# Reading the interface between a minibinder and a Sphingomonas cell wall hydrolase

The starting design is a 64-residue helical minibinder that lays its first helix against a cell wall hydrolase from Sphingomonas. All structures and binding effects described here are computed, not measured.

Target: MTKRRSIVMRVLIVAAGVFGAQAATAAVPAADTPPITVAAATDPQEVECMAKAIVREAGNQPERGQVAIAQVIRTRMKSGRFAPSACGVVKQRGQFFDPDAYNPSRTTSRWTNAIRIATETLNGLGEEVAPGALFFRSARATLKQRIRIVQIADHIFYR

Starting design: QQNLLPPFFFFLNYLQYKNAPGDFKDFKKFMKKYMEMPEKNLREAFDKFKGTKAAREYRRRRRR

This is the structural model for those sequences.
Amino acid sequence: MTKRRSIVMRVLIVAAGVFGAQAATAAVPAADTPPITVAAATDPQEVECMAKAIVREAGNQPERGQVAIAQVIRTRMKSGRFAPSACGVVKQRGQFFDPDAYNPSRTTSRWTNAIRIATETLNGLGEEVAPGALFFRSARATLKQRIRIVQIADHIFYR
Amino acid sequence: QQNLLPPFFFFLNYLQYKNAPGDFKDFKKFMKKYMEMPEKNLREAFDKFKGTKAAREYRRRRRR
């Protein structure tokens, strides 16, 4: 006589929330998704500014390096120490460039991949590849006053 | 090997942002502005978009 259900299948249900299904392209968790998708109804101009930064700074880098740069921009937006928007962060004097003056070809796989990464990042999707990173530099340069987090190909990411 | 998922994902994000119905007129304007997709391919691409699970889910939720 067995009174206990001692055999419990660990069921890790990954489900998309109400708005996760709109993305339908990725592994957006279904029922347990936090309200990120509600907050992530993202201005297409924000996606464009971030995608331009990815192409210009990491167009020749592996996808992990491109994701890391997108995440630096997102982390800056949330920090209170930088502009609160992706376009604002990219525009900041001495940081990136003027995204309105940069017009990469939009018909390339490089652009299409950058758009996907920017959209996912601004929607809070994807794993953090350089947790807490606010800065990055060429691997040939060193920021002695900052905490090194990770090197991804030709870039070192710092806090 | 259809590499249309990134444009469709971006268009869905746009639709949610604008709370737009996502008809062909919306799709045409969006794809020309952000993806420079040739107009001759836009009808075919839109028909593929409409058939995705994500597009069907968006239309279902919007009817509420």

Along binder helix 1, P6, P7 and F9 rest on the target helix spanning T112 to E120, and F10 sits against the target's hydrophobic P44, V47 and I115. Binder N13 hydrogen-bonds to target N123 and the T42 backbone, while binder Y14 and Y17 cover the target's A41 to P44 stretch. From helix 2, Y34 touches target P44 and E48 and makes a backbone hydrogen bond to W111. Binder M35 and E36 meet target W111 and R106, respectively.

## 1. F10S/Q16V/R61S

Binder F10 lies on target P44, V47 and I115, Q16 grazes target T37 and A41, and R61 has no stable partner. The candidate shows a large loss of predicted affinity and has no reliable pose. Serine probably leaves the hydrophobic patch uncovered, though the other mutations may contribute.

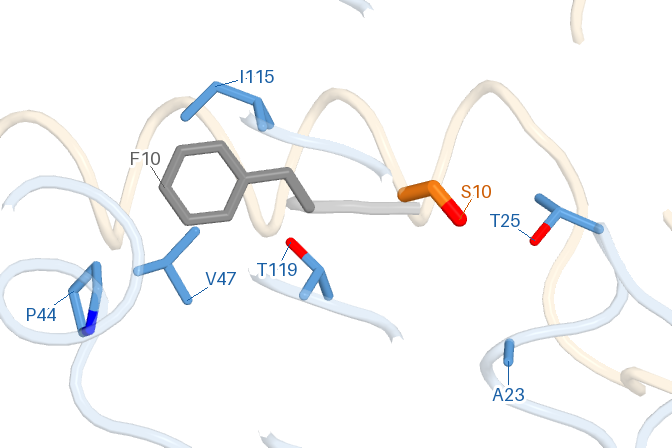
F10S overlaid on the earlier pose near target P44, V47 and I115, with the old side chain gray, the new one orange and target residues blue. Throughout, dashed lines are the polar contacts of just the one model drawn; some don't hold up in repeat predictions, and the text doesn't count them.

## 2. L12V/E36Y/R61T

Of these binder residues, only E36 steadily touches the target, at R106. The resulting binder is predicted to grip far less firmly than the start. Its pose shifts, with Y36 on target R106 and T107, and V12 and T61 brushing target I36. These contacts do not explain the loss.

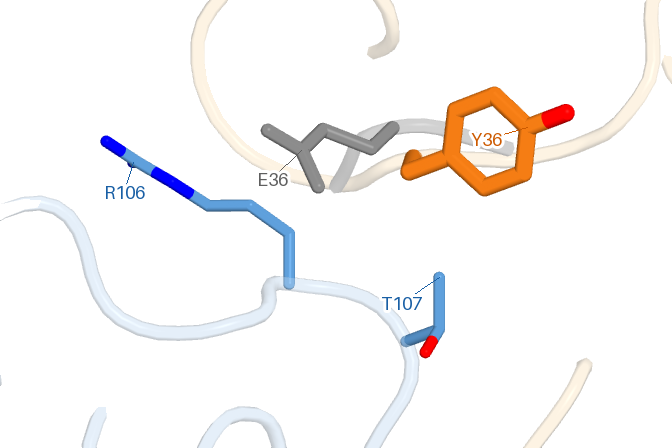
E36Y with target R106 and T107.

## 3. E36K/E57W

Binder E36 rests on target R106, while E57 in helix 4 makes no lasting contact. Predicted recognition is much poorer than at the start, and the placement is uncertain. Lysine beside arginine could be repulsive, but its effect cannot be separated from the tryptophan's.

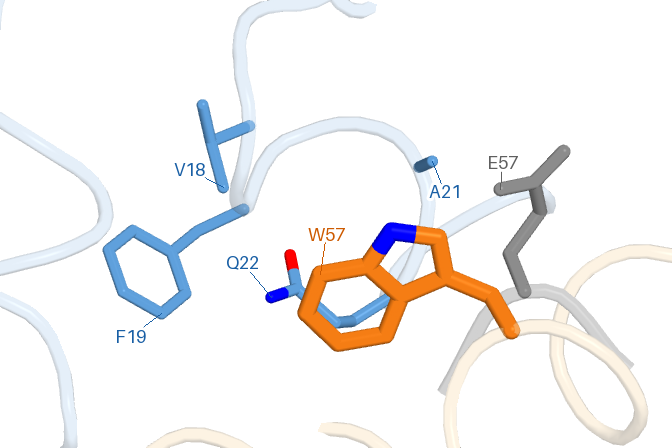
E57W overlaid on the earlier pose near target V18, F19 and Q22.

## 4. Q16L/A20Q

Binder Q16 skims target T37 and A41, and A20 sits in a loop without a steady partner. This candidate gains predicted affinity over the start. L16 settles against target I36, while Q20 remains unengaged. Leucine against isoleucine is a good hydrophobic match and the likelier cause, although neither mutation is tested alone. Both are carried forward.

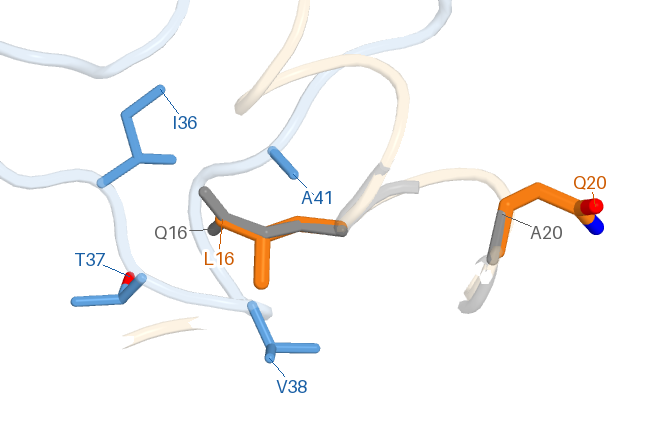
Q16L/A20Q near target I36, T37 and A41, with the old binder overlaid on the new pose.

## 5. Q2R/D26Q

Neither Q2, near the binder's N terminus, nor D26 in helix 2 holds a target contact. The modelled grip is far weaker than that of the best design so far, and no dependable pose emerges. The contacts offer no explanation.

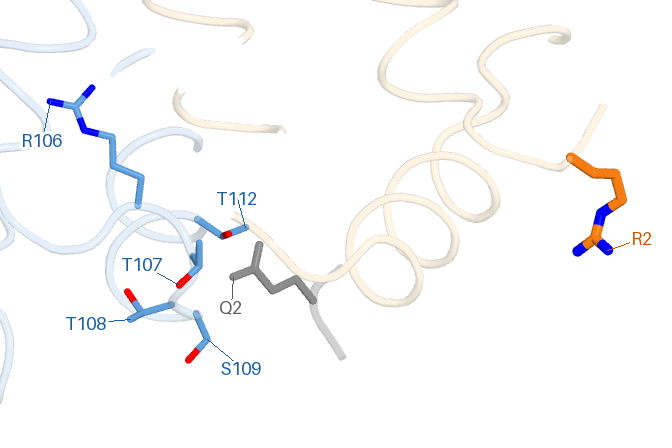
Q2R overlaid on the earlier pose near target R106, T107 and T112.

## 6. Q2R/F9T/N13Q

Binder Q2 is free, F9 lies against target P34, I36, T119 and E120, and N13 hydrogen-bonds to target T42 and N123. Computed recognition is much poorer, with no trustworthy placement. Threonine offers less surface than phenylalanine, and glutamine's extra methylene may push the amide out of register.

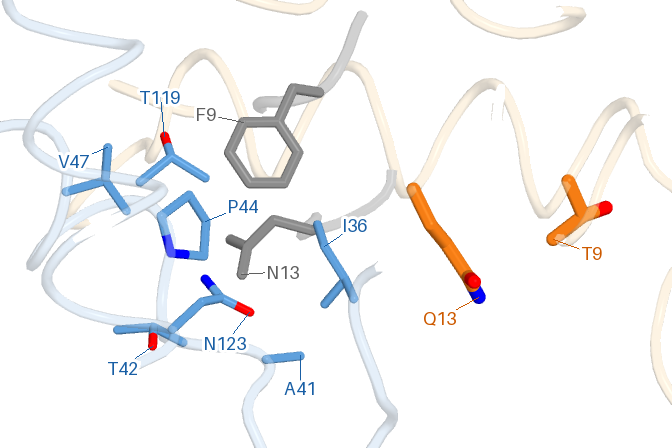
N13Q and F9T overlaid on the earlier pose near target I36, T42, T119 and N123.

## 7. Q2R/M35A

Binder Q2 has no regular partner, while M35 leans on target W111. Predicted affinity falls steeply, and the pose is unresolved. Alanine may be too short to reach the indole ring, although Q2R clouds that reading.

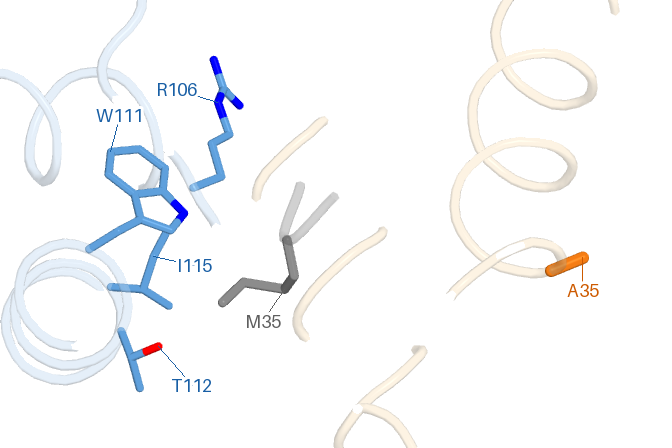
M35A overlaid on the earlier pose near target R106, W111 and I115.

## 8. N13Q/M35Q

Binder N13 bridges target T42 and N123, and M35 touches target W111. This binder is expected to hold far less firmly than the best design so far and cannot be placed reliably. A longer amide at 13 could strain the hydrogen bonds, and a polar one at 35 may suit tryptophan poorly.

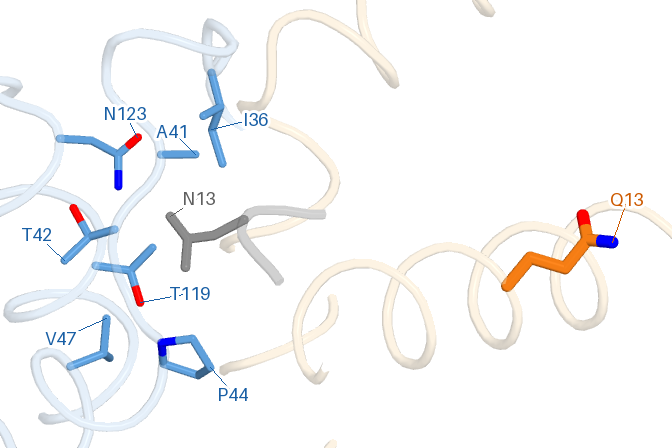
N13Q overlaid on the earlier pose near target T42, T119 and N123.

## 9. F9N/M35A

Binder F9 covers target P34, I36, T119 and E120, while M35 meets target W111. Modelled recognition drops sharply, leaving no convincing pose. Both mutations remove nonpolar surface from the interface, a plausible shared cause.

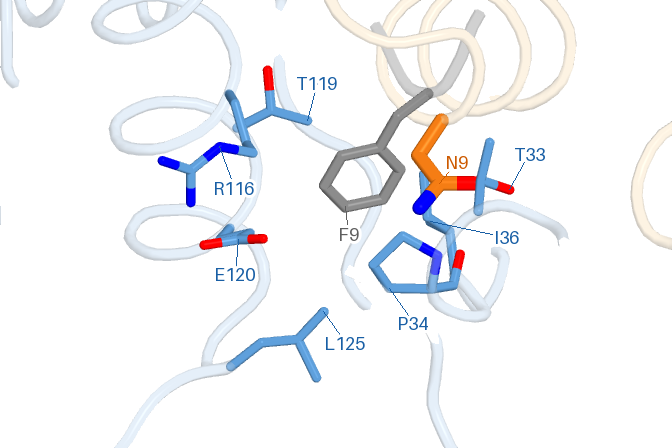
F9N overlaid on the earlier pose near target P34, I36, T119 and E120.

## 10. F10G/L12F/E36H

Binder F10 occupies the target's P44, V47 and I115 patch, L12 grazes target T33 and I36, and E36 meets target R106. The loss in predicted affinity is large, and the new contacts are uncertain. Glycine is the natural suspect, since it removes the ring and tends to destabilize helices.

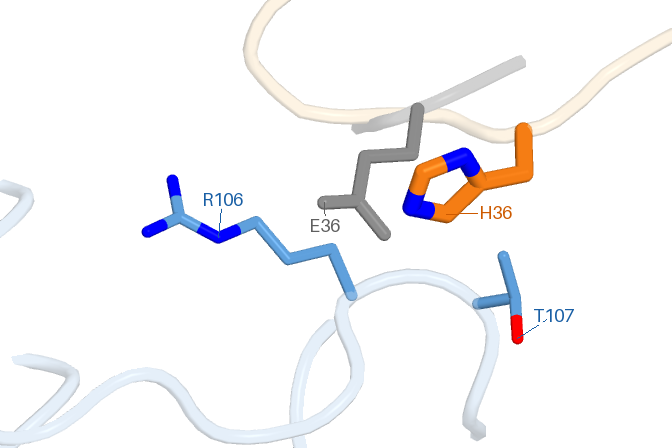
E36H overlaid on the earlier pose near target R106 and T107.

## 11. P6Y/N13A/E36P

Binder P6 sits on target T112 and R116, N13 bonds to target T42 and N123, and E36 touches target R106. The computed grip is much weaker, without a credible pose. Alanine cannot make asparagine's side-chain hydrogen bonds, and removing one proline while adding another may disturb the backbone.

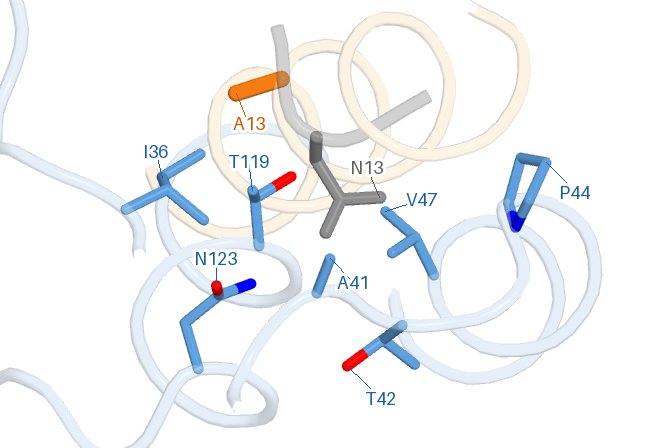
N13A overlaid on the earlier pose near target T42, T119 and N123.

## 12. F9Y/A54H

Binder F9 contacts target P34, I36, T119 and E120, while A54 just reaches target T33. Recognition is predicted to be far poorer. In a shifted pose, Y9 keeps only target I36 and T119, H54 brushes target P35, and binder N13 loses its bond to target N123. The added hydroxyl or the bulkier histidine may be displacing helix 1.

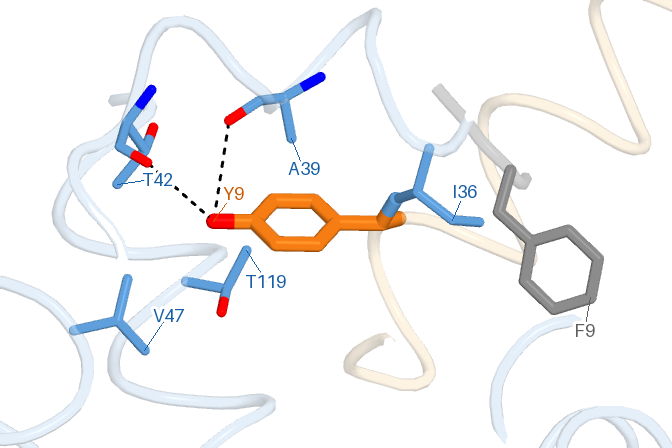
F9Y near target I36, A39 and T119, with the old binder overlaid on the new pose.

## 13. P6D/N13Q/E36D

Binder P6 rests against target T112 and R116, N13 links target T42 and N123, and E36 meets target R106. Computed affinity suffers a large loss, and no clear placement results. Any attraction between D6 and target R116 seems insufficient to offset the altered packing and hydrogen-bond geometry.

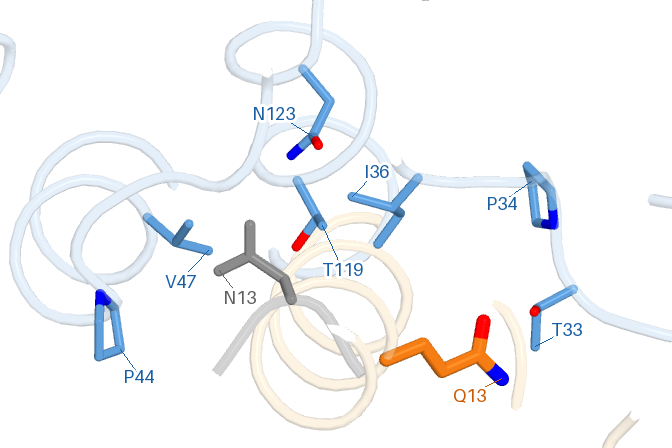
N13Q overlaid on the earlier pose near target P44, T119 and N123.

## 14. E36D/E39D

Binder E36 lies against target R106, while E39 in helix 3 has no persistent contact. The candidate is predicted to grip far less firmly, and its pose is doubtful. Both charges are preserved, and the contacts do not account for so large an effect.

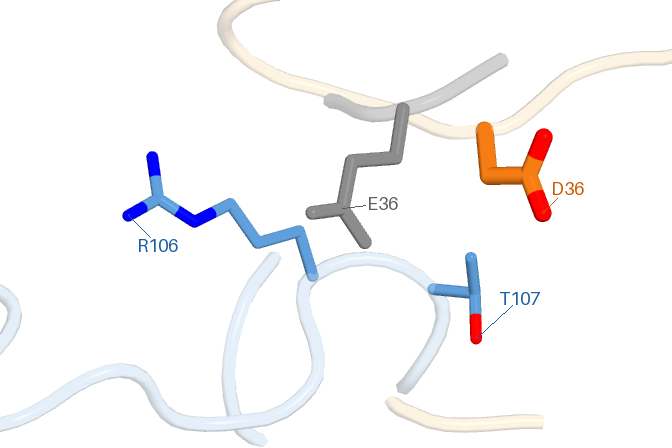
E36D overlaid on the earlier pose near target R106 and T107.

## 15. Y17R/K33R/E36D

Binder Y17 spans target A41 to P44, while K33 grazes target R106 and E36 rests on it. Predicted recognition is much worse, with no settled pose. Arginine may replace tyrosine's flat ring poorly, although E36D also appears in losses where Y17 is intact.

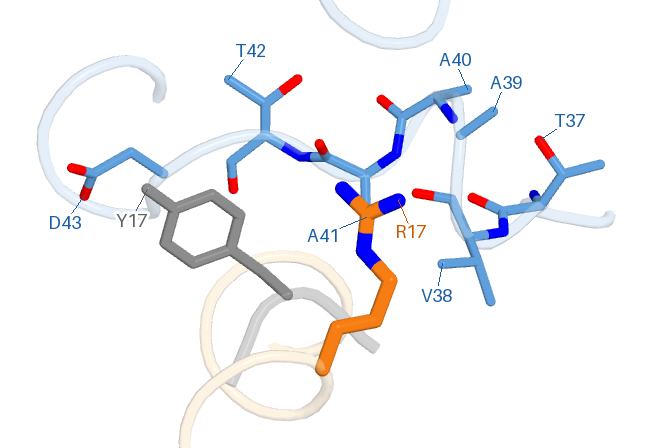
Y17R overlaid on the earlier pose near target A41, T42 and D43.

## 16. Q2R/P7F/E36G

In the best design so far, Q2 is unengaged, P7 only skims target T112, and E36 touches target R106. The candidate gains predicted affinity.

R2 hydrogen-bonds to the target's R106 backbone and T112 and lies along T107. F7 meets target W111, T112 and I115, while G36 lightly touches target R106 and T107. Binder L5 picks up target T33, F9 exchanges target I36 and E120 for A39 and N123, and N13 gives up its bond to the target's T42 backbone.

The new ring probably extends the hydrophobic interface. Since Q2R also occurs in earlier losses, its value may depend on its companions, and no mutation earns sole credit. All three are carried forward with Q16L/A20Q.

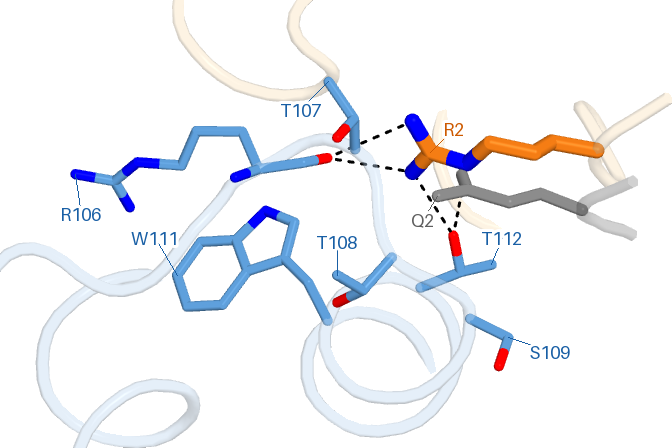
Q2R with target R106, T107 and T112.

## 17. F9W/Y34W

Binder F9 now nestles among target P34, V38, A39, T119, N123 and L125. Binder Y34 touches target P44 and E48 and makes a backbone hydrogen bond to W111. The modelled hold is far weaker than that of the best design so far, with no reliable pose. Tryptophan may be too bulky at either site.

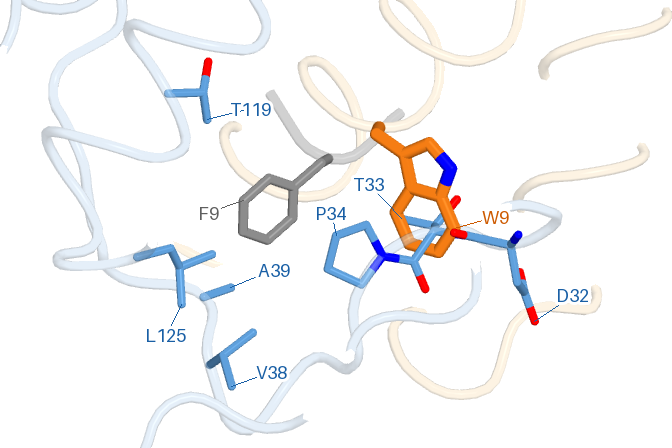
F9W overlaid on the earlier pose near target P34, V38, T119 and L125.

## 18. F8W/M35N/Y58L

Binder F8 rests on target T33, M35 now only brushes target R106 and T107, and Y58 covers target I36. Computed recognition is far poorer. W8 merely grazes target D32 and T33, and N35 and L58 find no steady partners. Binder R2 loses its hydrogen bonds and L5 leaves target T33. These losses apparently outweigh F9 regaining target E120 and N13 regaining its bond to the target's T42 backbone.

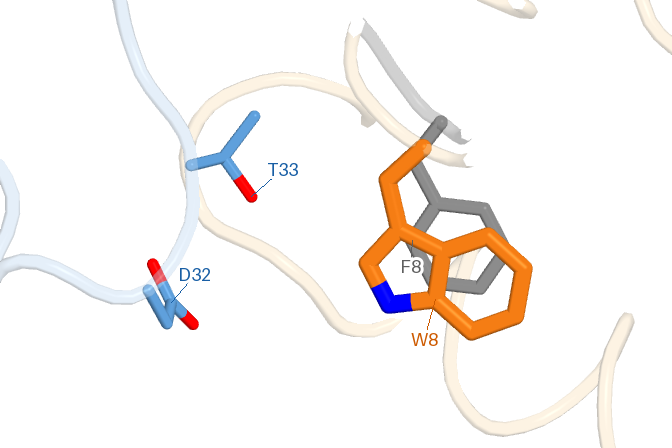
F8W with target D32 and T33.

## 19. L5D/P6Y

Binder L5 lies on target D32 and T33, and P6 on target T112 and R116. Predicted affinity drops heavily. D5 sits close to the like charge of target D32, and Y6 retains only target R116. Binder R2 loses its hold on target R106, T107 and T112, although M35 gains target T112 and I115. Repulsion and added bulk plausibly unsettle the start of helix 1.

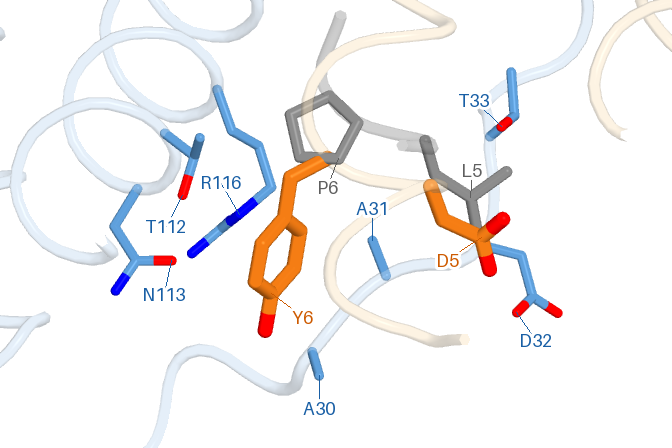
L5D/P6Y with target D32, T33, T112 and R116.

## The best design and what the target wants

The best design overall is candidate 16, which carries Q2R/P7F/Q16L/A20Q/E36G. It is predicted to bind better than the start, and its interface is modelled with confidence.

Final design: QRNLLPFFFFFLNYLLYKNQPGDFKDFKKFMKKYMGMPEKNLREAFDKFKGTKAAREYRRRRRR

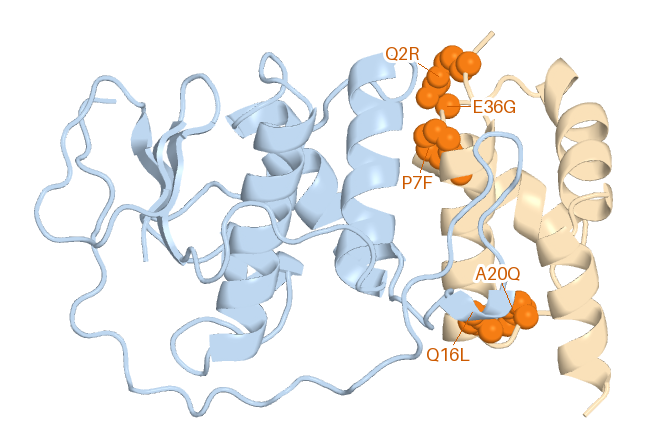
The final complex, with the target pale blue, the binder pale orange and side chains that differ from the start as orange spheres.

Every candidate combines mutations, so preferences at single positions are inferences. The predictions favor a largely hydrophobic helix 1, with F7 against target W111 and I115, F10 on target P44, V47 and I115, and F9 between target P34 and T119. They keep leucine at 5 and a compact proline at 6, and place L16 on target I36, which binder E57, Y58 and R61 also touch from helix 4. Binder tyrosines 14, 17 and 34 surround target P44.

Among polar residues, the predictions favor a short amide at binder position 13, bonding to target T42 and N123. In the company of F7 and G36, they also favor arginine at 2, reaching the target's R106 backbone and T112.

They disfavor candidates that strip the rings from binder positions 9, 10 or 17, enlarge F9, replace P6 or N13, make M35 small or polar, or put an acid beside target D32.